# Mutating an antibody Fv against a Chitinophaga ParE toxin

The target is the ParE toxin of the parDE type II toxin-antitoxin system from Chitinophaga.

Target sequence: MSYTIAYQKVAIEEYELAIDWYAERSEQAAENLVIAIKEKLDLLRTEPDRYRKTYRQFREVALKKYPYSIVYFINEADKMVIITSIYHHKRSPLNKYKKK

Starting Fv, with each chain numbered sequentially: VH: QVQLQESGPGLVKPSETLSVTCTVSGGDISSSGAELGWIRQPPGKGLEWIGSIYSDGSTYYNPSLKSRVTISVDTSKNQFSLKLSSVTAADTAVYYCARVREFPSLFSEGSLPTAFRHWGQGTLVTVSS VL: DIQMTQSPSTLSASVGDSVTITCRASQSDDAGLAWYQQKPGKAPKLLIYKASRLRSGVPSRFSGSGSGTEFTLTISSLQPDDFATYYCQQKYGNTFTFGQGTKLEIK

This is the structural model for those sequences.
Amino acid sequence: MSYTIAYQKVAIEEYELAIDWYAERSEQAAENLVIAIKEKLDLLRTEPDRYRKTYRQFREVALKKYPYSIVYFINEADKMVIITSIYHHKRSPLNKYKKK
Amino acid sequence: QVQLQESGPGLVKPSETLSVTCTVSGGDISSSGAELGWIRQPPGKGLEWIGSIYSDGSTYYNPSLKSRVTISVDTSKNQFSLKLSSVTAADTAVYYCARVREFPSLFSEGSLPTAFRHWGQGTLVTVSS
Amino acid sequence: DIQMTQSPSTLSASVGDSVTITCRASQSDDAGLAWYQQKPGKAPKLLIYKASRLRSGVPSRFSGSGSGTEFTLTISSLQPDDFATYYCQQKYGNTFTFGQGTKLEIK
């Protein structure tokens, strides 16, 4: 069964800022970040419950080699995955869920 | 880091063809989402976009200059070039090459930054009889 | 054809002032507006894209706002390094258009 992905406005903005930050320093790193994010989104379309809840209804999946996680929740009634943040690991308030 | 550098003759006679080349380093000019542009600035005046070439070879030109402009790419040298034919004194300007690099949005519709992030230093080309 | 009009053409201000530059487009596009800073003898530098998004490394005293056909660049608490010429720019389809420029001079 496939889920539809939707994005909160802030998640879209965080993605664009992250890509911009890496593109200023290394376009290859920015390309690899795009790939890493899209690979995790593809996994969430089919296995959104693969990652355990980290806080209330929210779940998160860390990216390899990047200090970011995708934060989301599942709307089972509508078969949707709602992406709420592309979260930089240095941000509060979810520091206790960081794997660093 | 991506760097751009213009090179050209500096002086061109009226009615001849102005030719400027931009060398790109720190990035492949064939990269998907890259747009390579030429912008000029007459002394003491504003910026004027001349035209662009995309990674797929598509070219787009300022309508006011279109009949005289050719932009081309040499991928083996990682260079792109501007030719402007039939020049007059009005074509005296600093010529800049510049680059947009777009990355995919989270959804397939492009909501990308469309601004020139990388610029060459500029090269003055004087048209003088 | 798309026209971009900046106002004012020249602006005099002192260090510490707050200034606003306006850019008006003849047509609206979803691509958003960019702002560039240019100092004499130098290439333009991108400051703001998508109307309000600061490029990485640009000081937070720069801000952009607006949508549709009217946009502003605001510089709060002017520093000596901020005296330069500013250009707005839009892209419609495949065509880029720059405003005529605003020269910000020390009073």
């Amino acid at each position: 069964m496939s889920y539809t992905i939707a994005y909160q406005k802030v998640a879209i903005e965080e993605y664009e800022l992250a890509i911009d930050w890496y593109a200023e320093r290394s376009e290859q790193a920015a390309e690899n970040l795009v790939i890493a994010i899209k690979e995790k989104l593809d996994l969430l379309r089919t296995e959104p419950d693969r990652y355990r809840k980290t806080y209330r209804q929210f779940r998160e999946v860390a990216l390899k080699k990047y200090p970011y996680s995708i934060v989301y929740f599942i709307n089972e009634a509508d078969k949707m995955v709602i992406i709420t943040s592309i979260y930089h690991h240095k941000r509060s308030p979810l520091n206790k869920y960081k794997k660093k | 880091q991506v760097q751009l550098q213009e090179s050209g003759p500096g002086l061109v006679k009226p009615s001849e063809t102005l030719s400027v080349t931009c060398t790109v380093s720190g990035g492949d000019i064939s990269s998907s989402g890259a747009e390579l542009g030429w912008i000029r600035q007459p002394p003491g005046k504003g910026l004027e976009w001349i035209g662009s070439i995309y990674s797929d070879g598509s070219t787009y030109y300022n309508p006011s200059l279109k009949s005289r402009v050719t932009i081309s790419v040499d991928t083996s040298k990682n260079q792109f070039s501007l030719k402007l034919s039939s020049v007059t004194a009005a074509d005296t300007a600093v010529y800049y090459c510049a680059r947009v690099r777009e990355f995919p949005s989270l959804f397939s519709e492009g909501s990308l930054p469309t601004a020139f992030r990388h610029w060459g230093q500029g090269t003055l080309v004087t048209v003088s009889s | 054809d798309i026209q971009m009009t900046q106002s004012p053409s020249t602006l005099s201000a002192s260090v510490g002032d707050s200034v606003t530059i306006t850019c008006r487009a003849s047509q609206s596009d979803d691509a958003g507006l960019a702002w560039y800073q240019q100092k004499p003898g130098k290439a333009p530098k991108l400051l703001i894209y998508k109307a309000s998004r600061l490029r990485s490394g640009v000081p937070s005293r720069f801000s952009g706002s607006g949508s549709g056909t009217e946009f502003t660049l605001t510089i709060s608490s002017l520093q000596p390094d901020d005296f330069a010429t500013y250009y707005c720019q839009q892209k419609y389809g495949n065509t880029f258009t720059f405003g005529q420029g605003t020269k910000l001079e020390i009073k």

All structures and outcomes below are model predictions, untested by experiment.

## 1. Heavy R101F + L106I

Both positions lie in CDR-H3. Heavy Arg101 forms salt bridges with target Glu27 and Glu31, while heavy Leu106 packs against target Tyr7, Ile12 and Tyr15 and makes a backbone hydrogen bond with Tyr7. The variant ranks far worse than the starting design and cannot be placed reliably. Losing the positive charge is the likelier cause, although neither mutation is isolated.

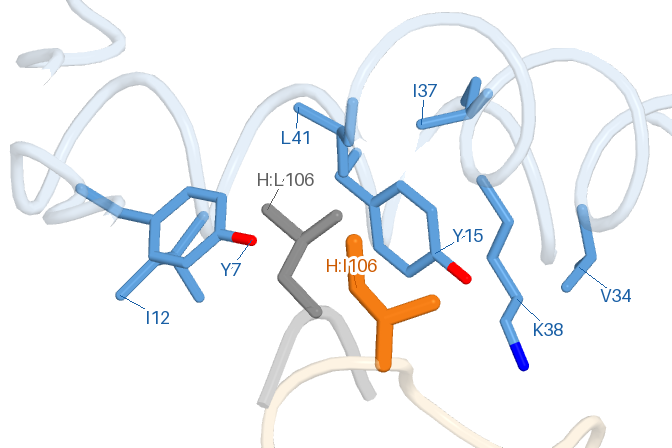
Heavy L106I near target Tyr7, Ile12 and Tyr15, with the old side chain gray, the new one orange and target residues blue. The close-ups each come from a single predicted structure, whose polar contacts are dashed; the text goes by what most predictions agree on, which may be fewer bonds.

## 2. Heavy R101Y + light K50E

Heavy Arg101 again becomes aromatic, and light Lys50 in CDR-L2, which pairs with target Glu16, reverses its charge. Predicted affinity is much lower, and no dependable binding geometry emerges. Tyrosine cannot form salt bridges, and the new glutamate probably repels target Glu16.

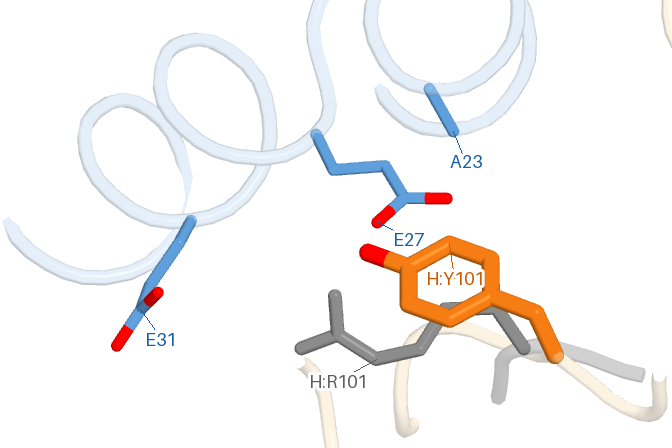
Heavy R101Y near target Ala23, Glu27 and Glu31.

## 3. Heavy L106G

Glycine removes the side chain that rests on target Tyr7, Ile12 and Tyr15. The predicted effect is strongly negative, leaving the arrangement of the complex uncertain. This single mutation suggests that the patch needs hydrophobic filling, although glycine may also loosen the loop.

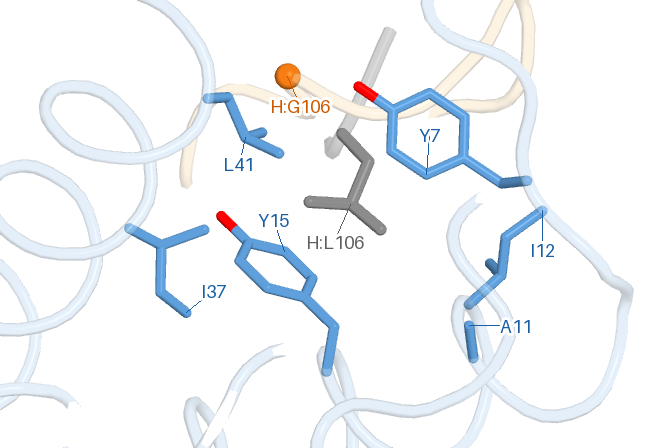
Heavy L106G near target Tyr7, Ile12, Tyr15 and Leu41.

## 4. Heavy F103N + H118F

In CDR-H3, Phe103 lies across target Ile19, Ala23, Ala30, Glu31 and Val34, whereas His118 only grazes target Glu27. By the model, the variant is far less likely to bind, and it finds no convincing position. A small, polar asparagine probably covers this largely nonpolar surface poorly, though H118F may contribute.

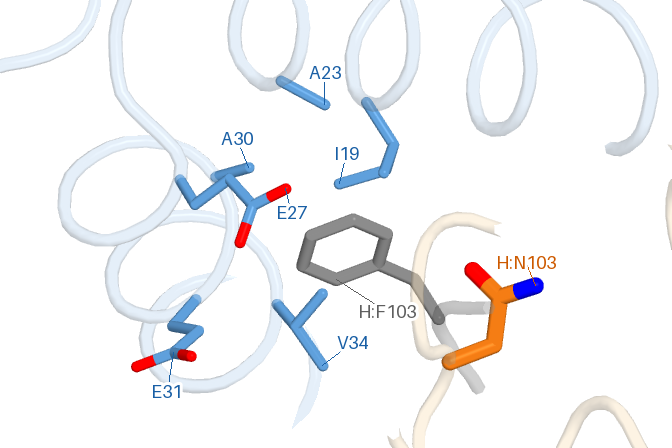
Heavy F103N, overlaid on the earlier design's pose, near target Ile19, Ala23, Ala30 and Val34.

## 5. Heavy S32E + F103Y

Ser32 in CDR-H1 has no lasting target contact, and Phe103, on the nonpolar surface around target Ile19, gains a hydroxyl. The pair ranks worse. Heavy Tyr103 keeps the same partners and heavy Glu32 finds none, so contacts do not explain the decline. Added negative charge may be unfavorable against this acidic face.

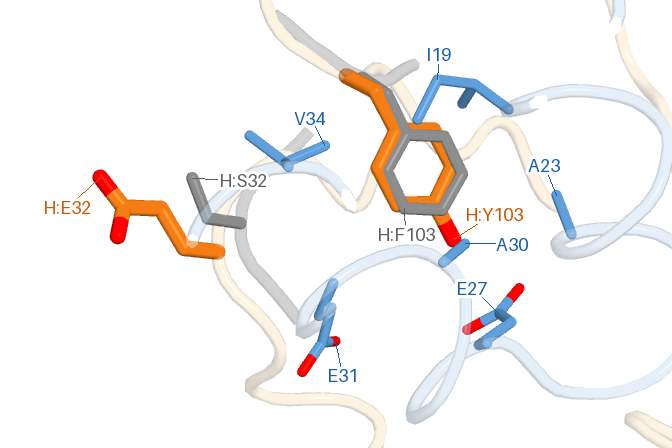
Heavy S32E + F103Y, with target Ile19, Ala23, Ala30 and Val34.

## 6. Light Y49R

Framework residue Tyr49 packs against target Asp20. With arginine in its place, predicted affinity is essentially unchanged. The new side chain only brushes target Glu16 and Asp20, so charge attraction may merely offset the lost packing.

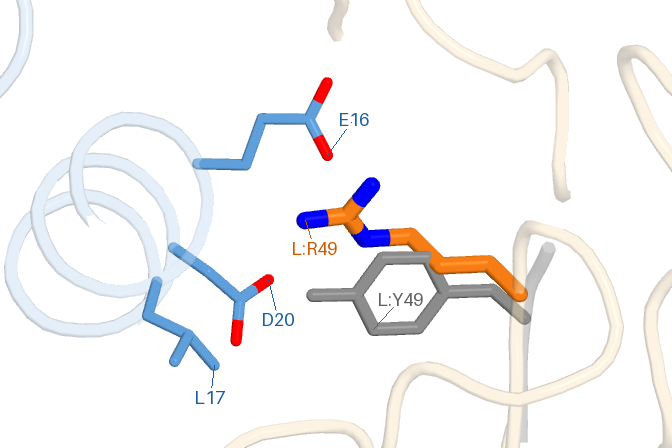
Light Y49R near target Glu16, Leu17 and Asp20.

## 7. Heavy R99Y + F103E

Arg99 in CDR-H3 forms a salt bridge with target Glu27, and heavy Phe103 covers the neighboring nonpolar surface. This variant ranks far worse, with no trustworthy model of the complex. Either change could be responsible: one removes a charge pair, and the other would put an acid on hydrophobic residues beside target Glu31.

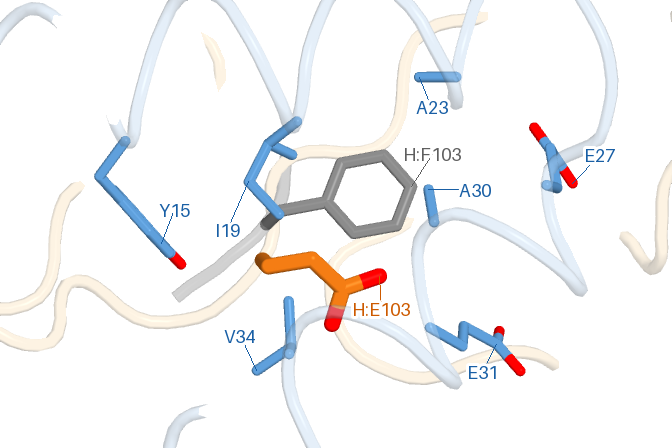
Heavy F103E near target Ile19, Ala30, Glu31 and Val34.

## 8. Light K50R + S56N

In CDR-L2, Lys50 pairs with target Glu16 and Ser56 hydrogen-bonds to target Arg25. The predicted effect is neutral. Both interactions survive, and light Asn56 adds packing on target Trp21 and a backbone hydrogen bond with target Asp20, without evident benefit. Either basic residue seems to serve at position 50.

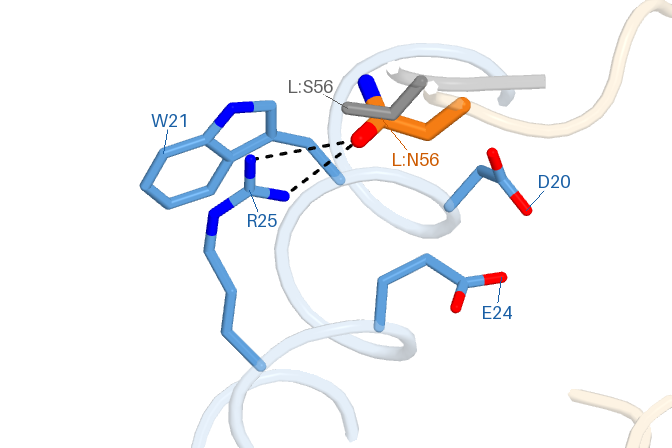
Light S56N near target Asp20, Trp21 and Arg25.

## 9. Light R53K

Arg53, also in CDR-L2, forms a salt bridge with target Glu16 and leans on target Leu17. The variant ranks about level with the starting design, which remains the best design so far. Lysine keeps the bridge but loses the packing, suggesting that the Leu17 contact contributes little.

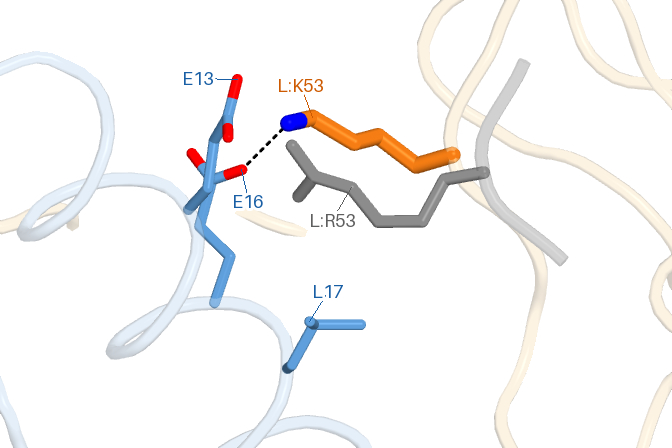
Light R53K near target Glu13, Glu16 and Leu17.

## 10. Heavy R101K

Lysine replaces the arginine that bridges target Glu27 and Glu31. Predicted affinity is higher, and this becomes the best design so far. Heavy Lys101 retains the salt bridge with Glu31 but only packs against Glu27, so the contacts alone do not account for the gain. Its slimmer tip may fit more easily while preserving the charge that the aromatic replacements lacked.

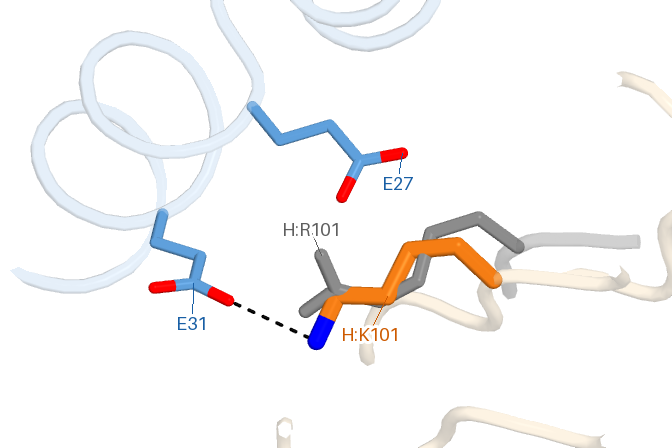
Heavy R101K near target Glu27 and Glu31.

## 11. Heavy F103Y + L112I

In the Lys101 design, heavy Phe103 contacts target Ile19, Ala23, Ala30 and Glu31, and Leu112 in CDR-H3 touches target Glu16. The model rates the variant more likely to bind, and both mutations are carried forward. Tyrosine keeps the ring's contacts, heavy Ile112 additionally reaches target Tyr15, and light Arg53 regains packing on target Leu17. Since F103Y also appeared in variant 5, which ranked worse, isoleucine packing is a plausible but unproven source of the gain.

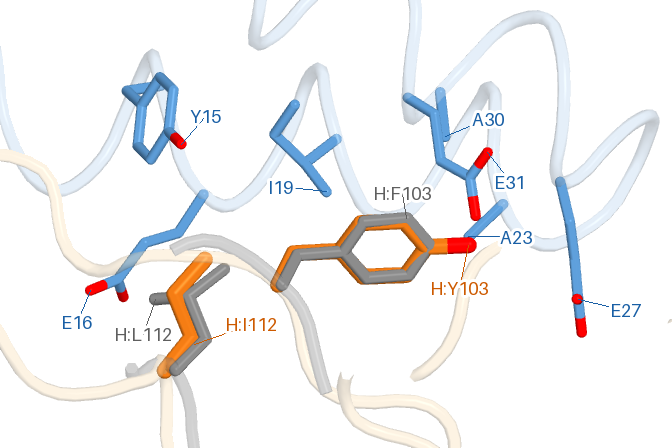
Heavy F103Y + L112I near target Tyr15, Glu16, Ile19 and Ala30.

## 12. Heavy P104E + light K91R

Pro104 in CDR-H3 packs on target Val34 and makes a backbone hydrogen bond with target Tyr15, while Lys91 in CDR-L3 has no persistent contact. The predicted effect is strongly negative. Heavy Glu104 keeps the hydrogen bond and forms a salt bridge with target Lys38, but leaves Val34. Light Arg91 stays out of contact, and light Arg53 loses target Leu17. The new bridge may not repay the loss of proline's packing and rigidity.

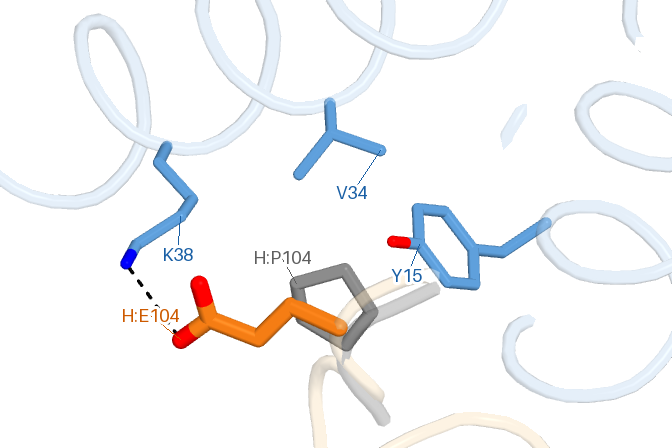
Heavy P104E near target Tyr15, Val34 and Lys38.

## 13. Heavy L106I + F107K

At this stage heavy Leu106 touches target Tyr7 and Tyr15, and its neighbor Phe107 touches target Tyr7 and Ile12. The variant ranks better and becomes the best design so far. Heavy Ile106 packs against target Tyr7, Ile12, Tyr15, Leu41 and Ile86 and restores the backbone hydrogen bond with Tyr7, while heavy Lys107 touches only Tyr7. Isoleucine appears to fill the patch more fully, though the added charge may also help. In hindsight, R101F looks the likelier liability in variant 1.

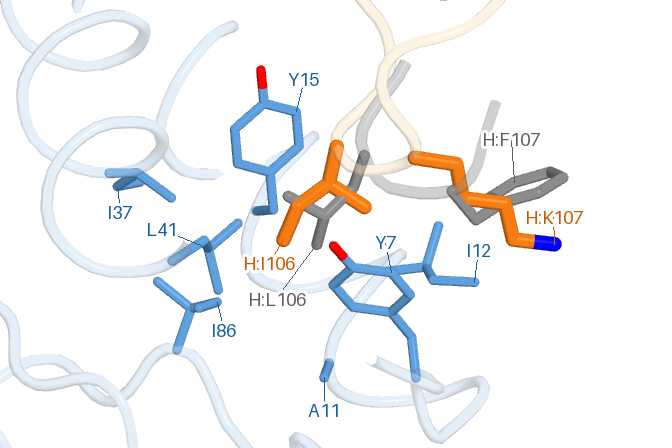
Heavy L106I + F107K near target Tyr7, Ile12, Tyr15, Leu41 and Ile86.

## 14. Heavy R99T + S105Y

Heavy Arg99 pairs with target Glu27, and Ser105 in the same loop makes only marginal contact with target Tyr15. Predicted affinity is far lower. Heavy Tyr105 gains packing on target Ile12 and a backbone hydrogen bond with target Lys38, but heavy Thr99 loses hold of the target. As in variant 7, the missing salt bridge is a likely cause, although tyrosine's bulk could also disturb the loop.

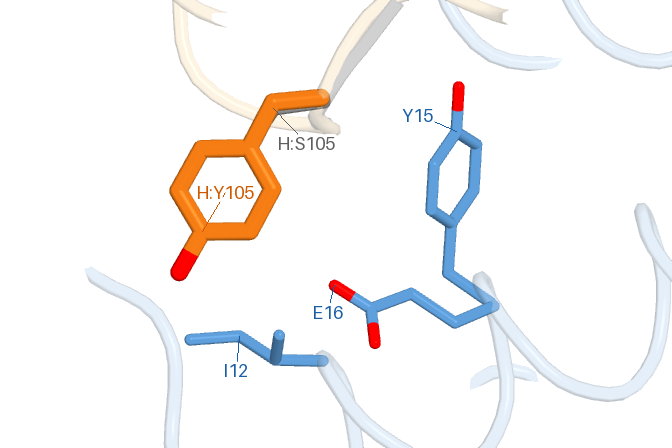
Heavy S105Y near target Ile12, Tyr15 and Glu16.

## 15. Heavy P104K + R117K

Heavy Pro104 contacts target Tyr15 and Val34, and Arg117 in CDR-H3 bridges target Asp20 and Glu24. The ranking hardly moves, so neither mutation is kept. Heavy Lys117 preserves both bridges, and heavy Lys104 retains only the backbone hydrogen bond with Tyr15. Heavy Tyr103 picks up Val34, perhaps compensating, while heavy Lys101 slips off target Glu27. Proline is therefore apparently replaceable, which suggests that variant 12 suffered from the glutamate itself or from light K91R.

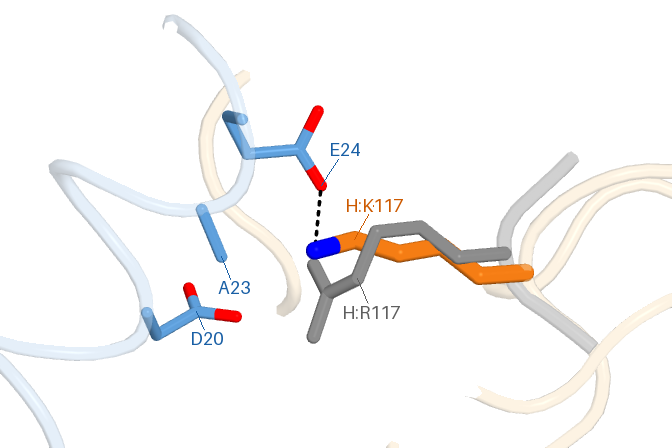
Heavy R117K near target Asp20, Ala23 and Glu24.

## 16. Heavy T114S + A115P

Neither Thr114 nor Ala115 in CDR-H3 makes sustained contact with the target. By the model, the variant is about as likely to bind as the best design so far. The replacements also stay clear of the target. Light Arg55 gains packing on target Glu24 and light Ser56 loses its backbone hydrogen bond with target Asp20, shifts that seem inconsequential.

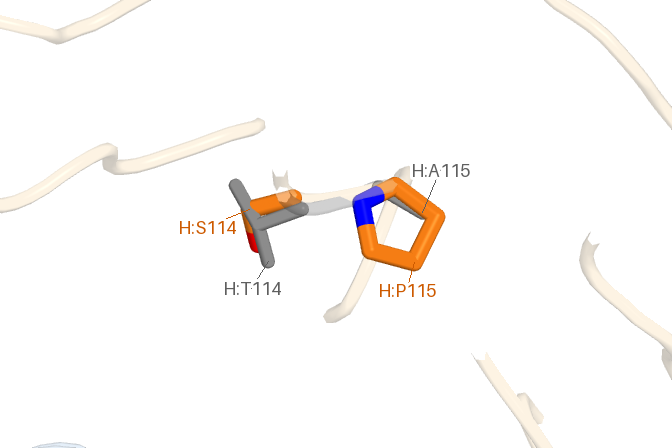
Heavy T114S + A115P, with no target residue near enough to draw.

## 17. Heavy R117K + light D30G

The arginine bridging target Asp20 and Glu24 again becomes lysine, and glycine replaces Asp30 in CDR-L1, which lacks a regular target partner. Predicted affinity stays about the same. The bridges persist, heavy Ile106 reaches target Ile37, and light Ser56 loses its bond with target Asp20. Either basic residue appears adequate at position 117.

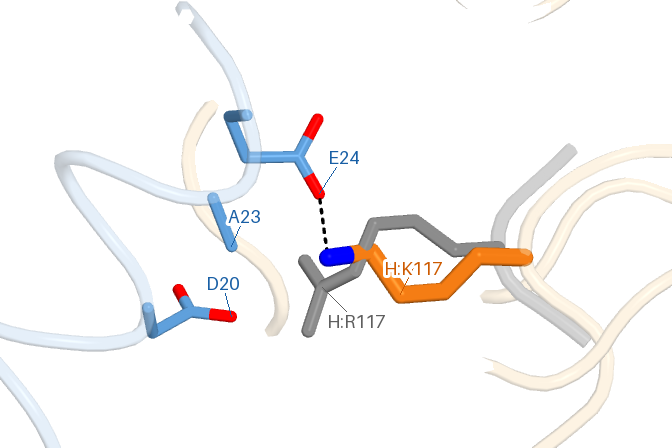
Heavy R117K beside target Asp20 and Glu24.

## 18. Heavy P104F + I106F

Phenylalanine replaces both the proline on target Val34 and the isoleucine in the patch around target Tyr7. The variant ranks far worse. Heavy Phe104 trades Val34 for target Lys38. Heavy Phe106 reaches target Ile37 but loses Ile12, Ile86 and the hydrogen bond with Tyr7, while heavy Lys107 and Ile112 lose target Tyr7 and Ile19, respectively. Together, the rings probably keep the loop from seating closely.

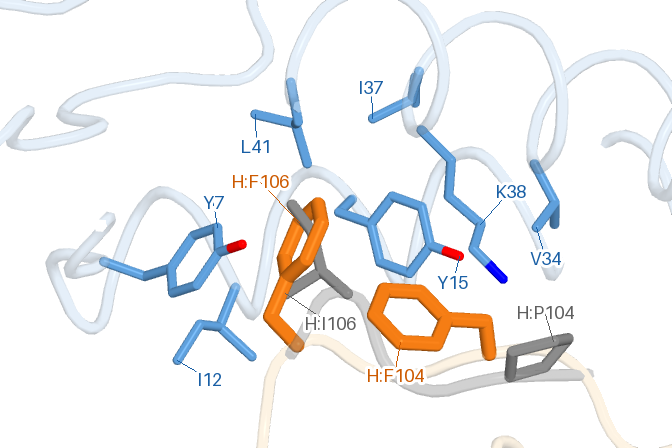
Heavy P104F + I106F near target Tyr7, Ile12, Val34, Lys38 and Leu41.

## What the predictions favor

The best design overall is variant 13, carrying heavy R101K + F103Y + L106I + F107K + L112I. It ranks far better than the starting design, and its interface is modelled with confidence.

Final sequence: VH: QVQLQESGPGLVKPSETLSVTCTVSGGDISSSGAELGWIRQPPGKGLEWIGSIYSDGSTYYNPSLKSRVTISVDTSKNQFSLKLSSVTAADTAVYYCARVKEYPSIKSEGSIPTAFRHWGQGTLVTVSS VL: DIQMTQSPSTLSASVGDSVTITCRASQSDDAGLAWYQQKPGKAPKLLIYKASRLRSGVPSRFSGSGSGTEFTLTISSLQPDDFATYYCQQKYGNTFTFGQGTKLEIK

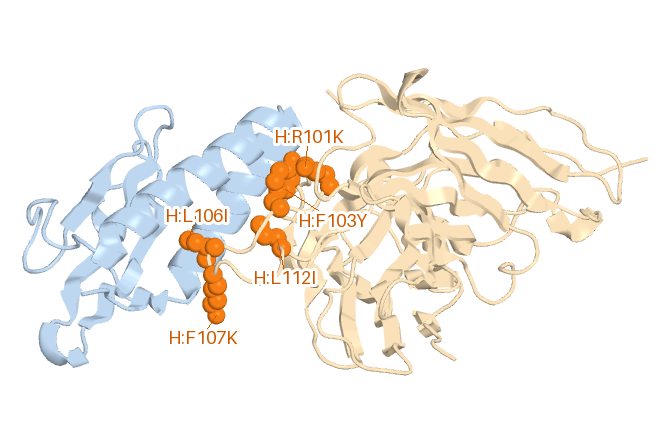
The final complex, with the target pale blue, the binder pale orange and the mutated side chains as orange spheres.

The predictions favor a hydrophobic CDR-H3 flanked by positive charges. Heavy position 103 suits an aromatic ring over target Ile19, Ala23 and Ala30. Heavy 106 suits a branched aliphatic side chain among target Tyr7, Ile12, Tyr15, Leu41 and Ile86, with isoleucine there and at heavy 112 in the best design.

The target's acidic residues call for basic partners: heavy Arg99 for Glu27, heavy Lys101 for Glu31, arginine or lysine at heavy 117 for Asp20 and Glu24, and either residue at light 50 and 53 for Glu16. Light Arg55 also pairs with target Glu24.

The predictions disfavor glycine at heavy 106. With less certainty, because these mutations came in pairs, they also disfavor removing the basic partners, introducing acids, placing asparagine at heavy 103, and crowding heavy 104 to 106 with aromatic rings.